User: The target is AP-2 complex subunit mu: MIGGVFVYNHKGEVLISRVFRDDIGRNCIDAFRVNVIHARGLVRSPVTNIARTSFFHTKRGNVWIAAVTRQNVNAAMVFEFLFKVVEVMQSYFGKLTEENIKNNFVLIYELLDGMFVYI

The starting minibinder is: DEELRRYYEEQDRVFEQLARRMRDDPEFARRVIRYFRSEKEELIASDPDDEELEEFMDWMRRLRRALDRQ

Backbone model:
């Protein structure tokens, strides 16, 4: 089960924070910023594990999208979720940029809520 | 040392799970290929050092090996 979804800008600031499970806390948000966005030697692994938390992630332009879980989940299912989130957002407002995300917060939160119900 | 072993073991598990699904679902396979192509483009745009680029290329080789297993 996916525990949360976060979108970060290029500086590592959180643009979108949707938490589905209470085992996902603020330290997960900070850990991704430090260990993936700002780190050199661990950048671009398709999955990053930090403190028993798995971060499935992708970068599009100047934003990062991470699906986070503390449970054992099938990786293909999580990537399928990520691909779908990116696909729908790109279909609605085009390029994934900080500006486009900020201008579409309501849609993005509704999308994440709707997709979570079906997964 | 043990941390590095866990790191590579987790990657192998991810690549096996992806490869299994890619063999069963050609549309999913195209999306995974597009994902890695996009990740490569983003890596190159960030002006990577040789170690970063080689680590990415190693991931691509590991995924290809997982796909070749039947």
């Amino acid at each position: 089960m996916i525990g949360g979804v976060f979108v970060y800008n290029h500086k590592g600031e959180v643009l979108i924070s949707r938490v589905f499970r209470d085992d996902i806390g603020r330290n997960c948000i900070d850990a991704f910023r430090v260990n993936v966005i700002h780190a050199r030697g661990l950048v671009r692994s398709p999955v990053t594990n930090i403190a028993r938390t798995s971060f499935f992630h992708t970068k599009r332009g100047n934003v990062w999208i991470a699906a986070v879980t503390r449970q054992n989940v099938n990786a293909a299912m999580v990537f399928e979720f990520l691909f779908k989130v990116v696909e729908v957002m790109q279909s609605y407002f085009g390029k994934l940029t900080e500006e486009n995300i900020k201008n579409n917060f309501v849609l993005i939160y509704e999308l994440l809520d709707g997709m979570f119900v079906y997964i | 040392d043990e941390e590095l072993r866990r790191y590579y073991e987790e990657q192998d598990r991810v690549f096996e799970q992806l490869a299994r699904r890619m063999r069963d679902d050609p549309e999913f396979a195209r999306r995974v290929i597009r994902y890695f192509r996009s990740e490569k483009e983003e890596l190159i745009a960030s002006d990577p050092d040789d170690e970063e680029l080689e680590e990415f290329m190693d991931w691509m080789r590991r995924l290809r090996r997982a796909l070749d297993r039947q």

Advisor: All structures and binding outcomes here are computed predictions, not experimental measurements.

User: What does p.Tyr35Trp/p.Trp59Phe do to the binder?

Advisor: Predicted affinity is about the same, so the starting design stays. Trp35 keeps the target's Thr58 and Phe83 and reaches Leu82 and Val86, but gives up Pro46, Phe79 and a hydrogen bond to the His57 backbone. The smaller Phe59 holds target Pro46 but loses Ser45. Gains and losses may cancel.

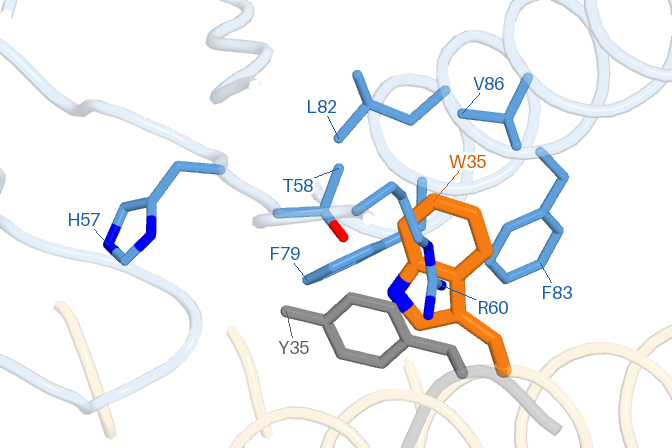
Close-up of p.Tyr35Trp, with the old side chain gray, the new one orange and target residues, including Leu82, Phe83 and Val86, blue. Here and below, any dashes link polar atoms that lie close in one sampled model; only those that persist from model to model count as bonds in the text.

User: What about p.Glu42Lys/p.Glu55Phe?

Advisor: This mutant is predicted to bind far worse, and it cannot be placed reliably. Binder Glu42 originally forms a salt bridge with target Lys59, while Glu55 only grazes target Gly41. Charge repulsion from the new lysine is plausible, but either mutation could be responsible.

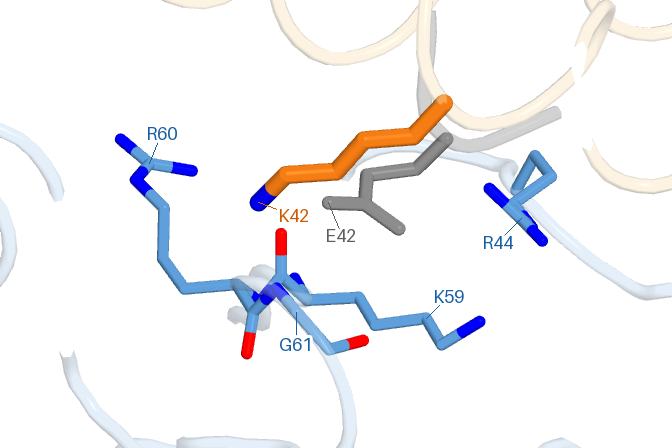
The p.Glu42Lys mutation, overlaid on the earlier pose, near target Lys59 and Arg60.

User: And p.Tyr35Phe?

Advisor: It is predicted to be tolerated, with no clear gain, and is not kept. Removing the hydroxyl costs the hydrogen bond to target His57, and the Pro46 contact goes too, but the ring still lies against Thr58, Phe79 and Phe83. That hydrogen bond appears dispensable.

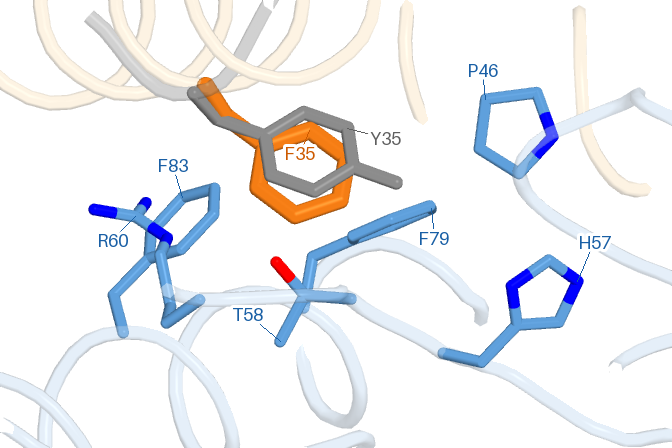
The p.Tyr35Phe mutation beside target His57, Thr58, Phe79 and Phe83.

User: How does p.Trp59Phe fare alone?

Advisor: Predicted affinity is lower. In helix 3, tryptophan covers target Ser45 and Pro46, whereas phenylalanine reaches only Pro46, so the broader ring seems to suit this loop. Since the earlier double mutant holds level, Trp35 probably compensates there.

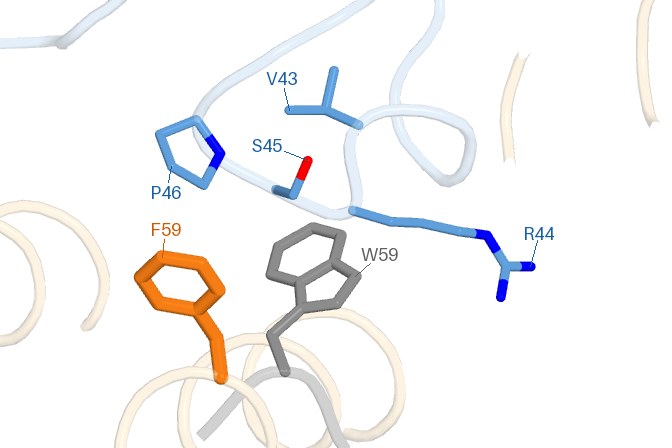
The p.Trp59Phe mutation beside target Ser45 and Pro46.

User: What happens with p.Leu18Ile/p.Trp59Glu?

Advisor: The pair is predicted to be severely damaging, leaving no dependable binding arrangement. Leu18, in helix 1, normally rests against target Ala76 and Phe79. Isoleucine changes its shape, while glutamate puts a charge where a ring covered target Pro46. Either could spoil the nonpolar fit.

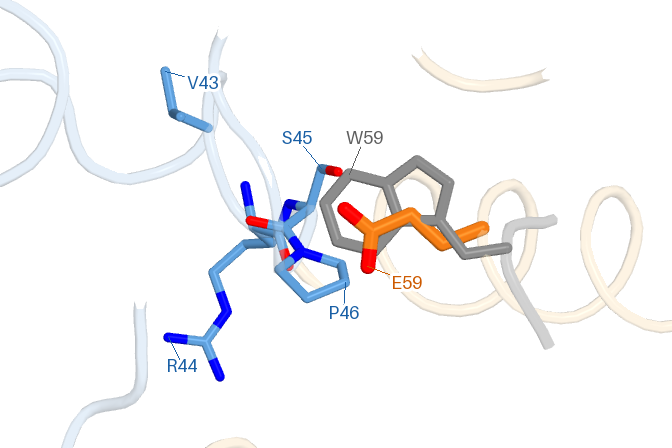
The p.Trp59Glu mutation with target Val43 through Pro46.

User: How about p.Phe28Ile/p.Tyr35Asn?

Advisor: Predicted affinity is much lower, and the binder's position becomes uncertain. Both original rings extend from helix 2 to target Phe83, with Phe28 also meeting target Ala76 and Glu80. Smaller side chains probably leave this surface poorly covered, though their effects cannot be separated.

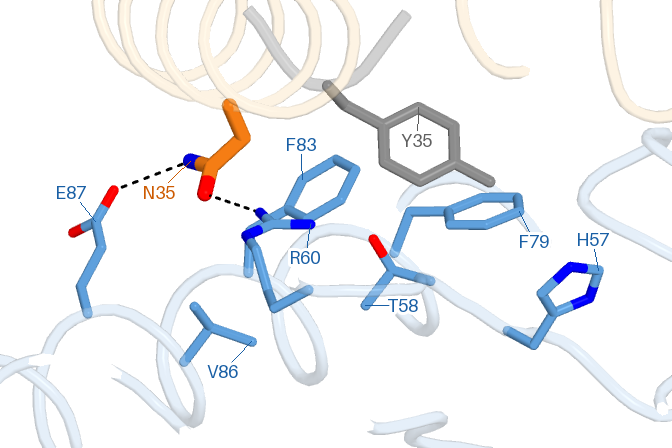
The p.Tyr35Asn mutation near target Thr58, Phe79 and Phe83.

User: What does p.Leu43Asp do?

Advisor: It is predicted to bind far worse, with no trustworthy placement. Leu43, in helix 2, leans on target Arg44. Aspartate might look like a natural partner, but arginine also has a hydrocarbon stem, and the longer, nonpolar leucine may suit that better.

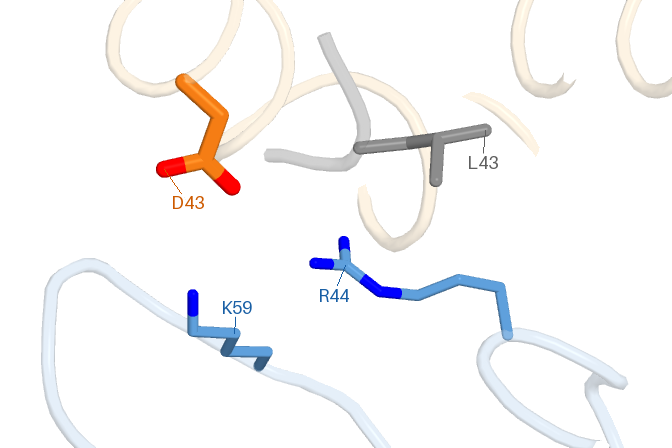
The p.Leu43Asp mutation, overlaid on the earlier pose, with target Arg44 and Lys59.

User: And p.Gln17Glu/p.Trp59Phe?

Advisor: Predicted affinity is far lower, and the complex is poorly defined. Binder Gln17 normally touches target Asn74 and Ala75 and hydrogen-bonds to the Ala75 backbone. Glutamate adds a charge and lacks the amide's hydrogen-bond donor, which may explain why this pair fares worse than p.Trp59Phe alone.

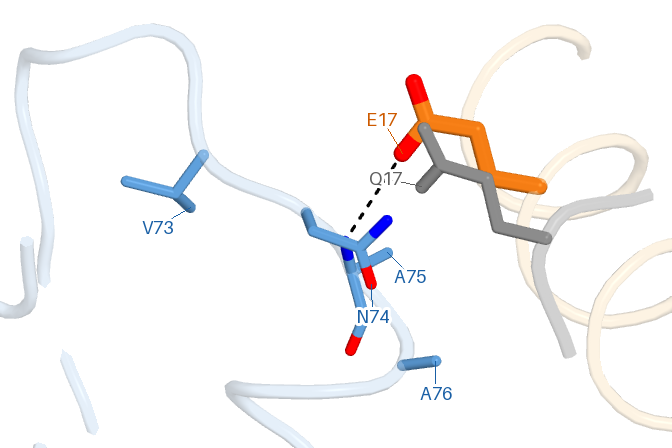
The p.Gln17Glu mutation beside target Asn74 and Ala75.

User: What about p.Glu55Asp?

Advisor: Predicted binding is essentially unchanged, so it is not carried forward. Glu55, in helix 3, only brushes target Gly41, and the shorter aspartate has no lasting contact. There seems to be little to lose here.

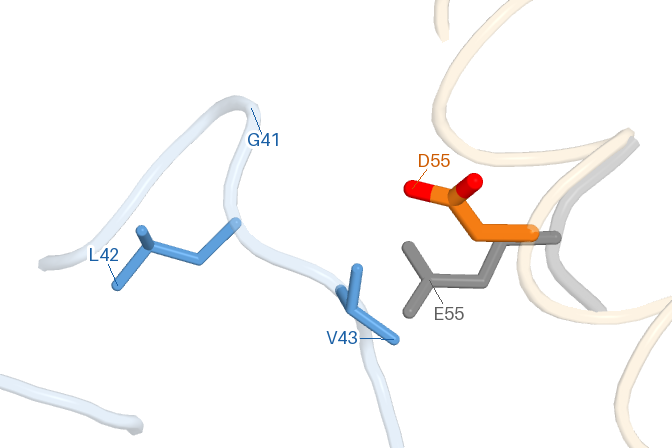
The p.Glu55Asp mutation near target Gly41, Leu42 and Val43.

User: And the combination p.Leu18Tyr/p.Glu55Asp?

Advisor: This is predicted to be highly damaging, and no reliable complex emerges. Because p.Glu55Asp alone is tolerated, Tyr18 is the likely cause. Its bulky ring and hydroxyl may not fit where leucine meets target Ala76 and Phe79.

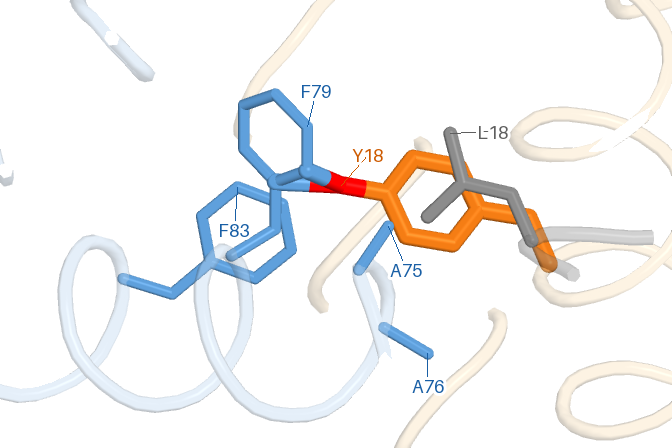
The p.Leu18Tyr mutation among target Ala75, Ala76, Phe79 and Phe83.

User: How does p.Glu10Arg/p.Leu18Glu fare?

Advisor: It is predicted to bind much worse, without a settled position. Binder Glu10 has only glancing contact with target Asn49 and Ser54, so suspicion falls on Glu18, which would bring a charge against nonpolar target Ala76 and Phe79. Neither mutation is isolated, however.

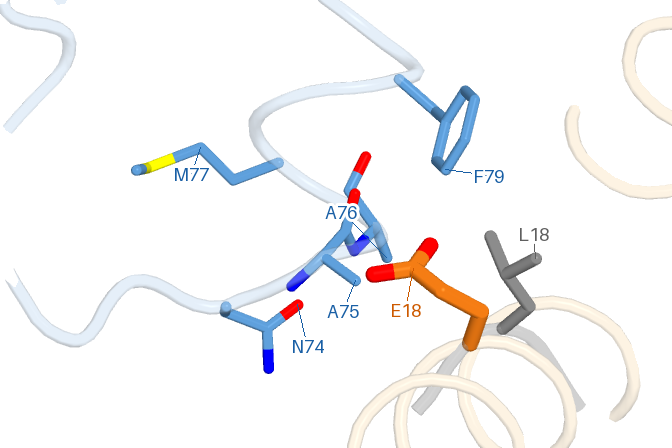
The p.Leu18Glu mutation, overlaid on the earlier pose, near target Ala76 and Phe79.

User: What happens with p.Tyr35Trp/p.Ser38Glu?

Advisor: Predicted affinity is far higher, and this becomes the best design so far. Trp35 trades tyrosine's contacts with target Pro46, His57 and Phe79 for Arg60, Leu82 and Val86, keeping Thr58 and Phe83. One helical turn along, Ser38 hardly reaches target Arg60, whereas the longer, negative Glu38 forms a salt bridge with it. Wider nonpolar coverage and charge pairing may both contribute, despite the loss of binder Glu42's bridge to target Lys59.

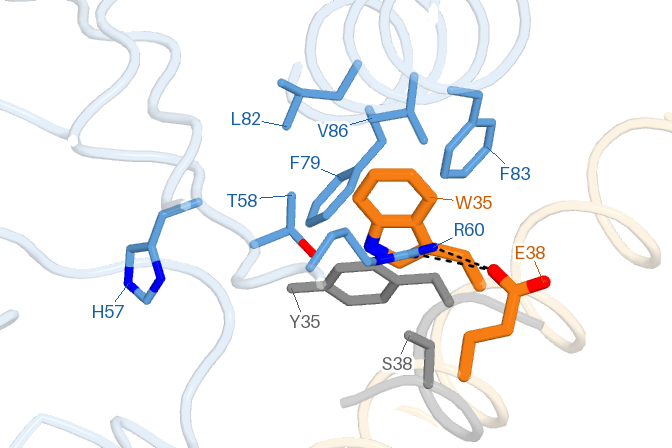
The p.Tyr35Trp/p.Ser38Glu mutations with target Arg60, Leu82, Phe83 and Val86.

User: On that design, what does p.Gln11Val/p.Val14Phe do?

Advisor: The mutant is predicted to bind far worse, and its placement is unreliable. In the best design so far, Gln11 hydrogen-bonds to the backbone of target Val47, and Val14 nestles against target Val47, Phe56 and Ala75. A valine side chain cannot make that bond, and phenylalanine may crowd the site, so either could matter.

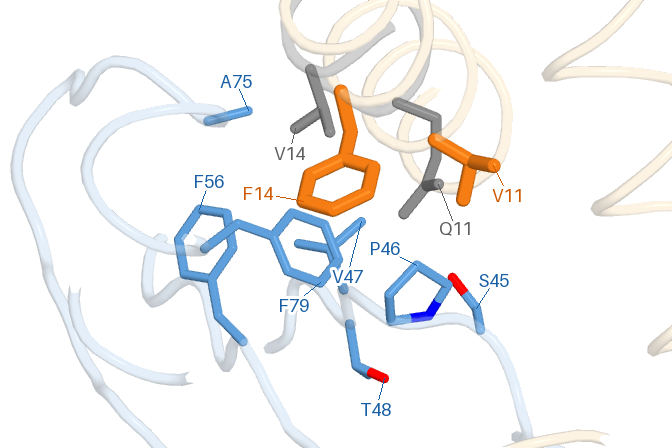
The p.Gln11Val/p.Val14Phe mutations near target Val47, Phe56 and Ala75.

User: How about p.Ser46Asp?

Advisor: It is predicted to be advantageous and is carried forward. Ser46, in helix 2, only skims target Arg44, while aspartate forms a salt bridge with target Lys59. An acid appears to suit this basic patch, even though binder Arg31 loses its bridge to target Glu87.

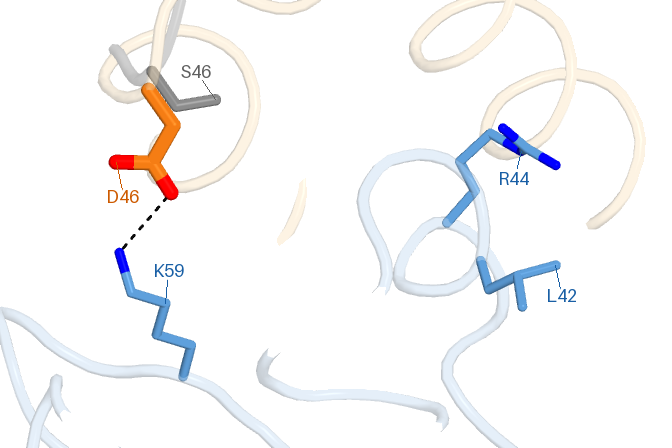
The p.Ser46Asp mutation with target Leu42, Arg44 and Lys59.

User: And p.Val32Ala/p.Glu39Asp?

Advisor: Predicted affinity is higher, so both join the best design so far. Ala32 touches target Phe83 as valine does. Asp39 keeps glutamate's hydrogen bond to target Thr58 and salt bridge with Arg60, though it packs less against Thr58. Binder Trp35 gains a backbone hydrogen bond to target Arg60. Shorter side chains may let helix 2 settle closer, but neither mutation can be credited alone.

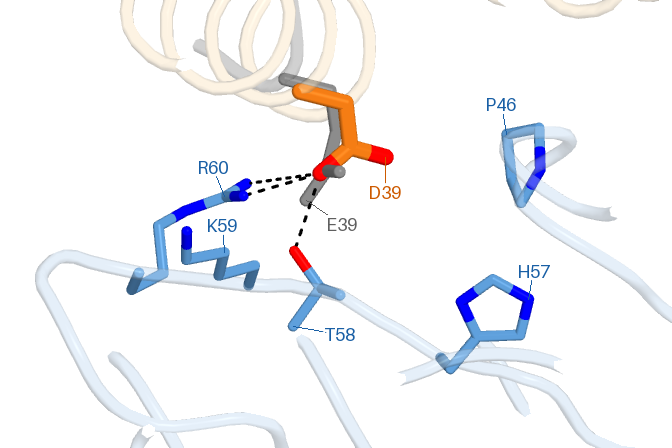
The p.Glu39Asp mutation beside target Thr58 and Arg60.

User: What does p.Arg21Lys do?

Advisor: It is predicted to bind about equally well and is not adopted. In helix 1, lysine keeps arginine's contact with target Ala76 but loses the salt bridge to Glu80. That bridge may matter little, or a new hydrogen bond from binder Glu55 to target Ser45 may offset it.

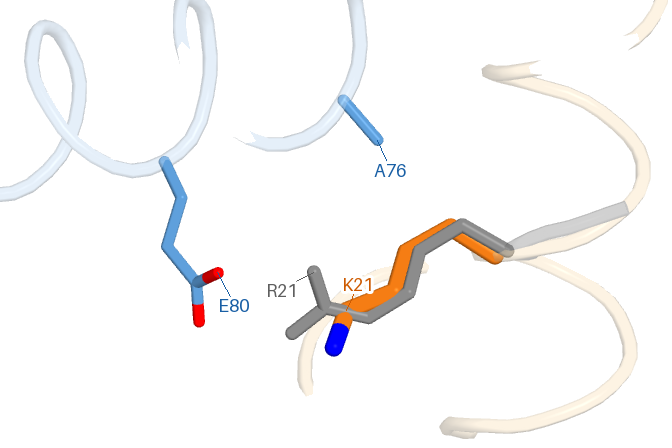
The p.Arg21Lys mutation with target Ala76 and Glu80.

User: What about p.Tyr7Leu/p.Trp59Phe?

Advisor: Predicted affinity is lower. Leu7, in helix 1, loses tyrosine's contact with target Asn49, Phe59 again misses target Ser45, and binder Gln11 loses its bond to target Val47. Since p.Trp59Phe is damaging alone in the starting design, the share due to Leu7 is unclear.

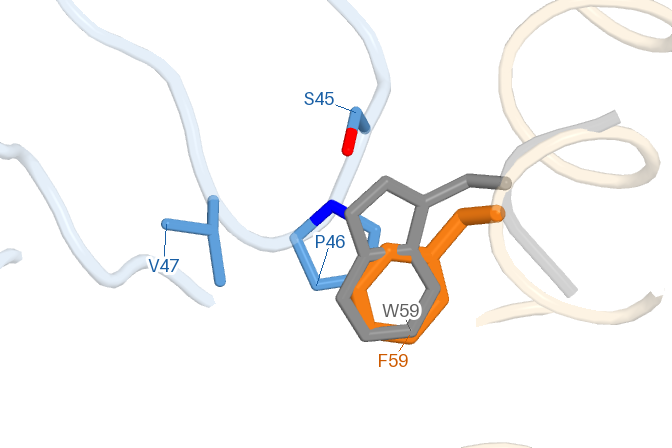
The p.Trp59Phe mutation near target Ser45, Pro46 and Val47.

User: Which design is best overall?

Advisor: The one carrying p.Val32Ala/p.Tyr35Trp/p.Ser38Glu/p.Glu39Asp/p.Ser46Asp, which is predicted to bind far better than the start and has a confidently modelled interface. Its sequence is: DEELRRYYEEQDRVFEQLARRMRDDPEFARRAIRWFREDKEELIADDPDDEELEEFMDWMRRLRRALDRQ

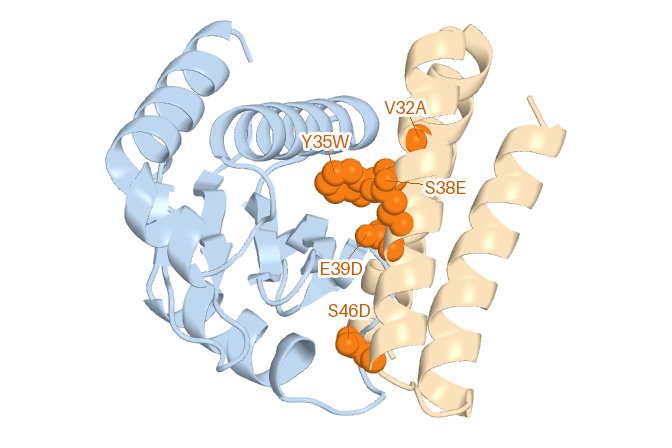
The whole final complex, with the target pale blue, the binder pale orange and side chains that differ from the start as orange spheres.

User: What does this target want from a binder?

Advisor: The predictions favor a nonpolar face against the target helix running from Ala75 to Val86. On the binder, that means modestly sized Val14 and Leu18, aromatic Phe28 and Phe36, and a broad Trp35, with alanine sufficient at 32. Binder Trp59 covers target Ser45 and Pro46, Leu43 lies along target Arg44, and the amides of Gln11 and Gln17 hydrogen-bond to the target backbone.

They also favor acids along helix 2: Glu38 and Asp39 for target Arg60, and Asp46 for target Lys59 and Arg44. Placement matters, because aspartate at binder position 43 is strongly disfavored.

They argue against shrinking Trp59 or putting bulk or charge at 18. Reversing the charge at 42, removing the rings at 28 and 35, enlarging Val14 and replacing Gln11 or Gln17 also look risky, although that evidence, like the evidence at 18, comes from paired mutations.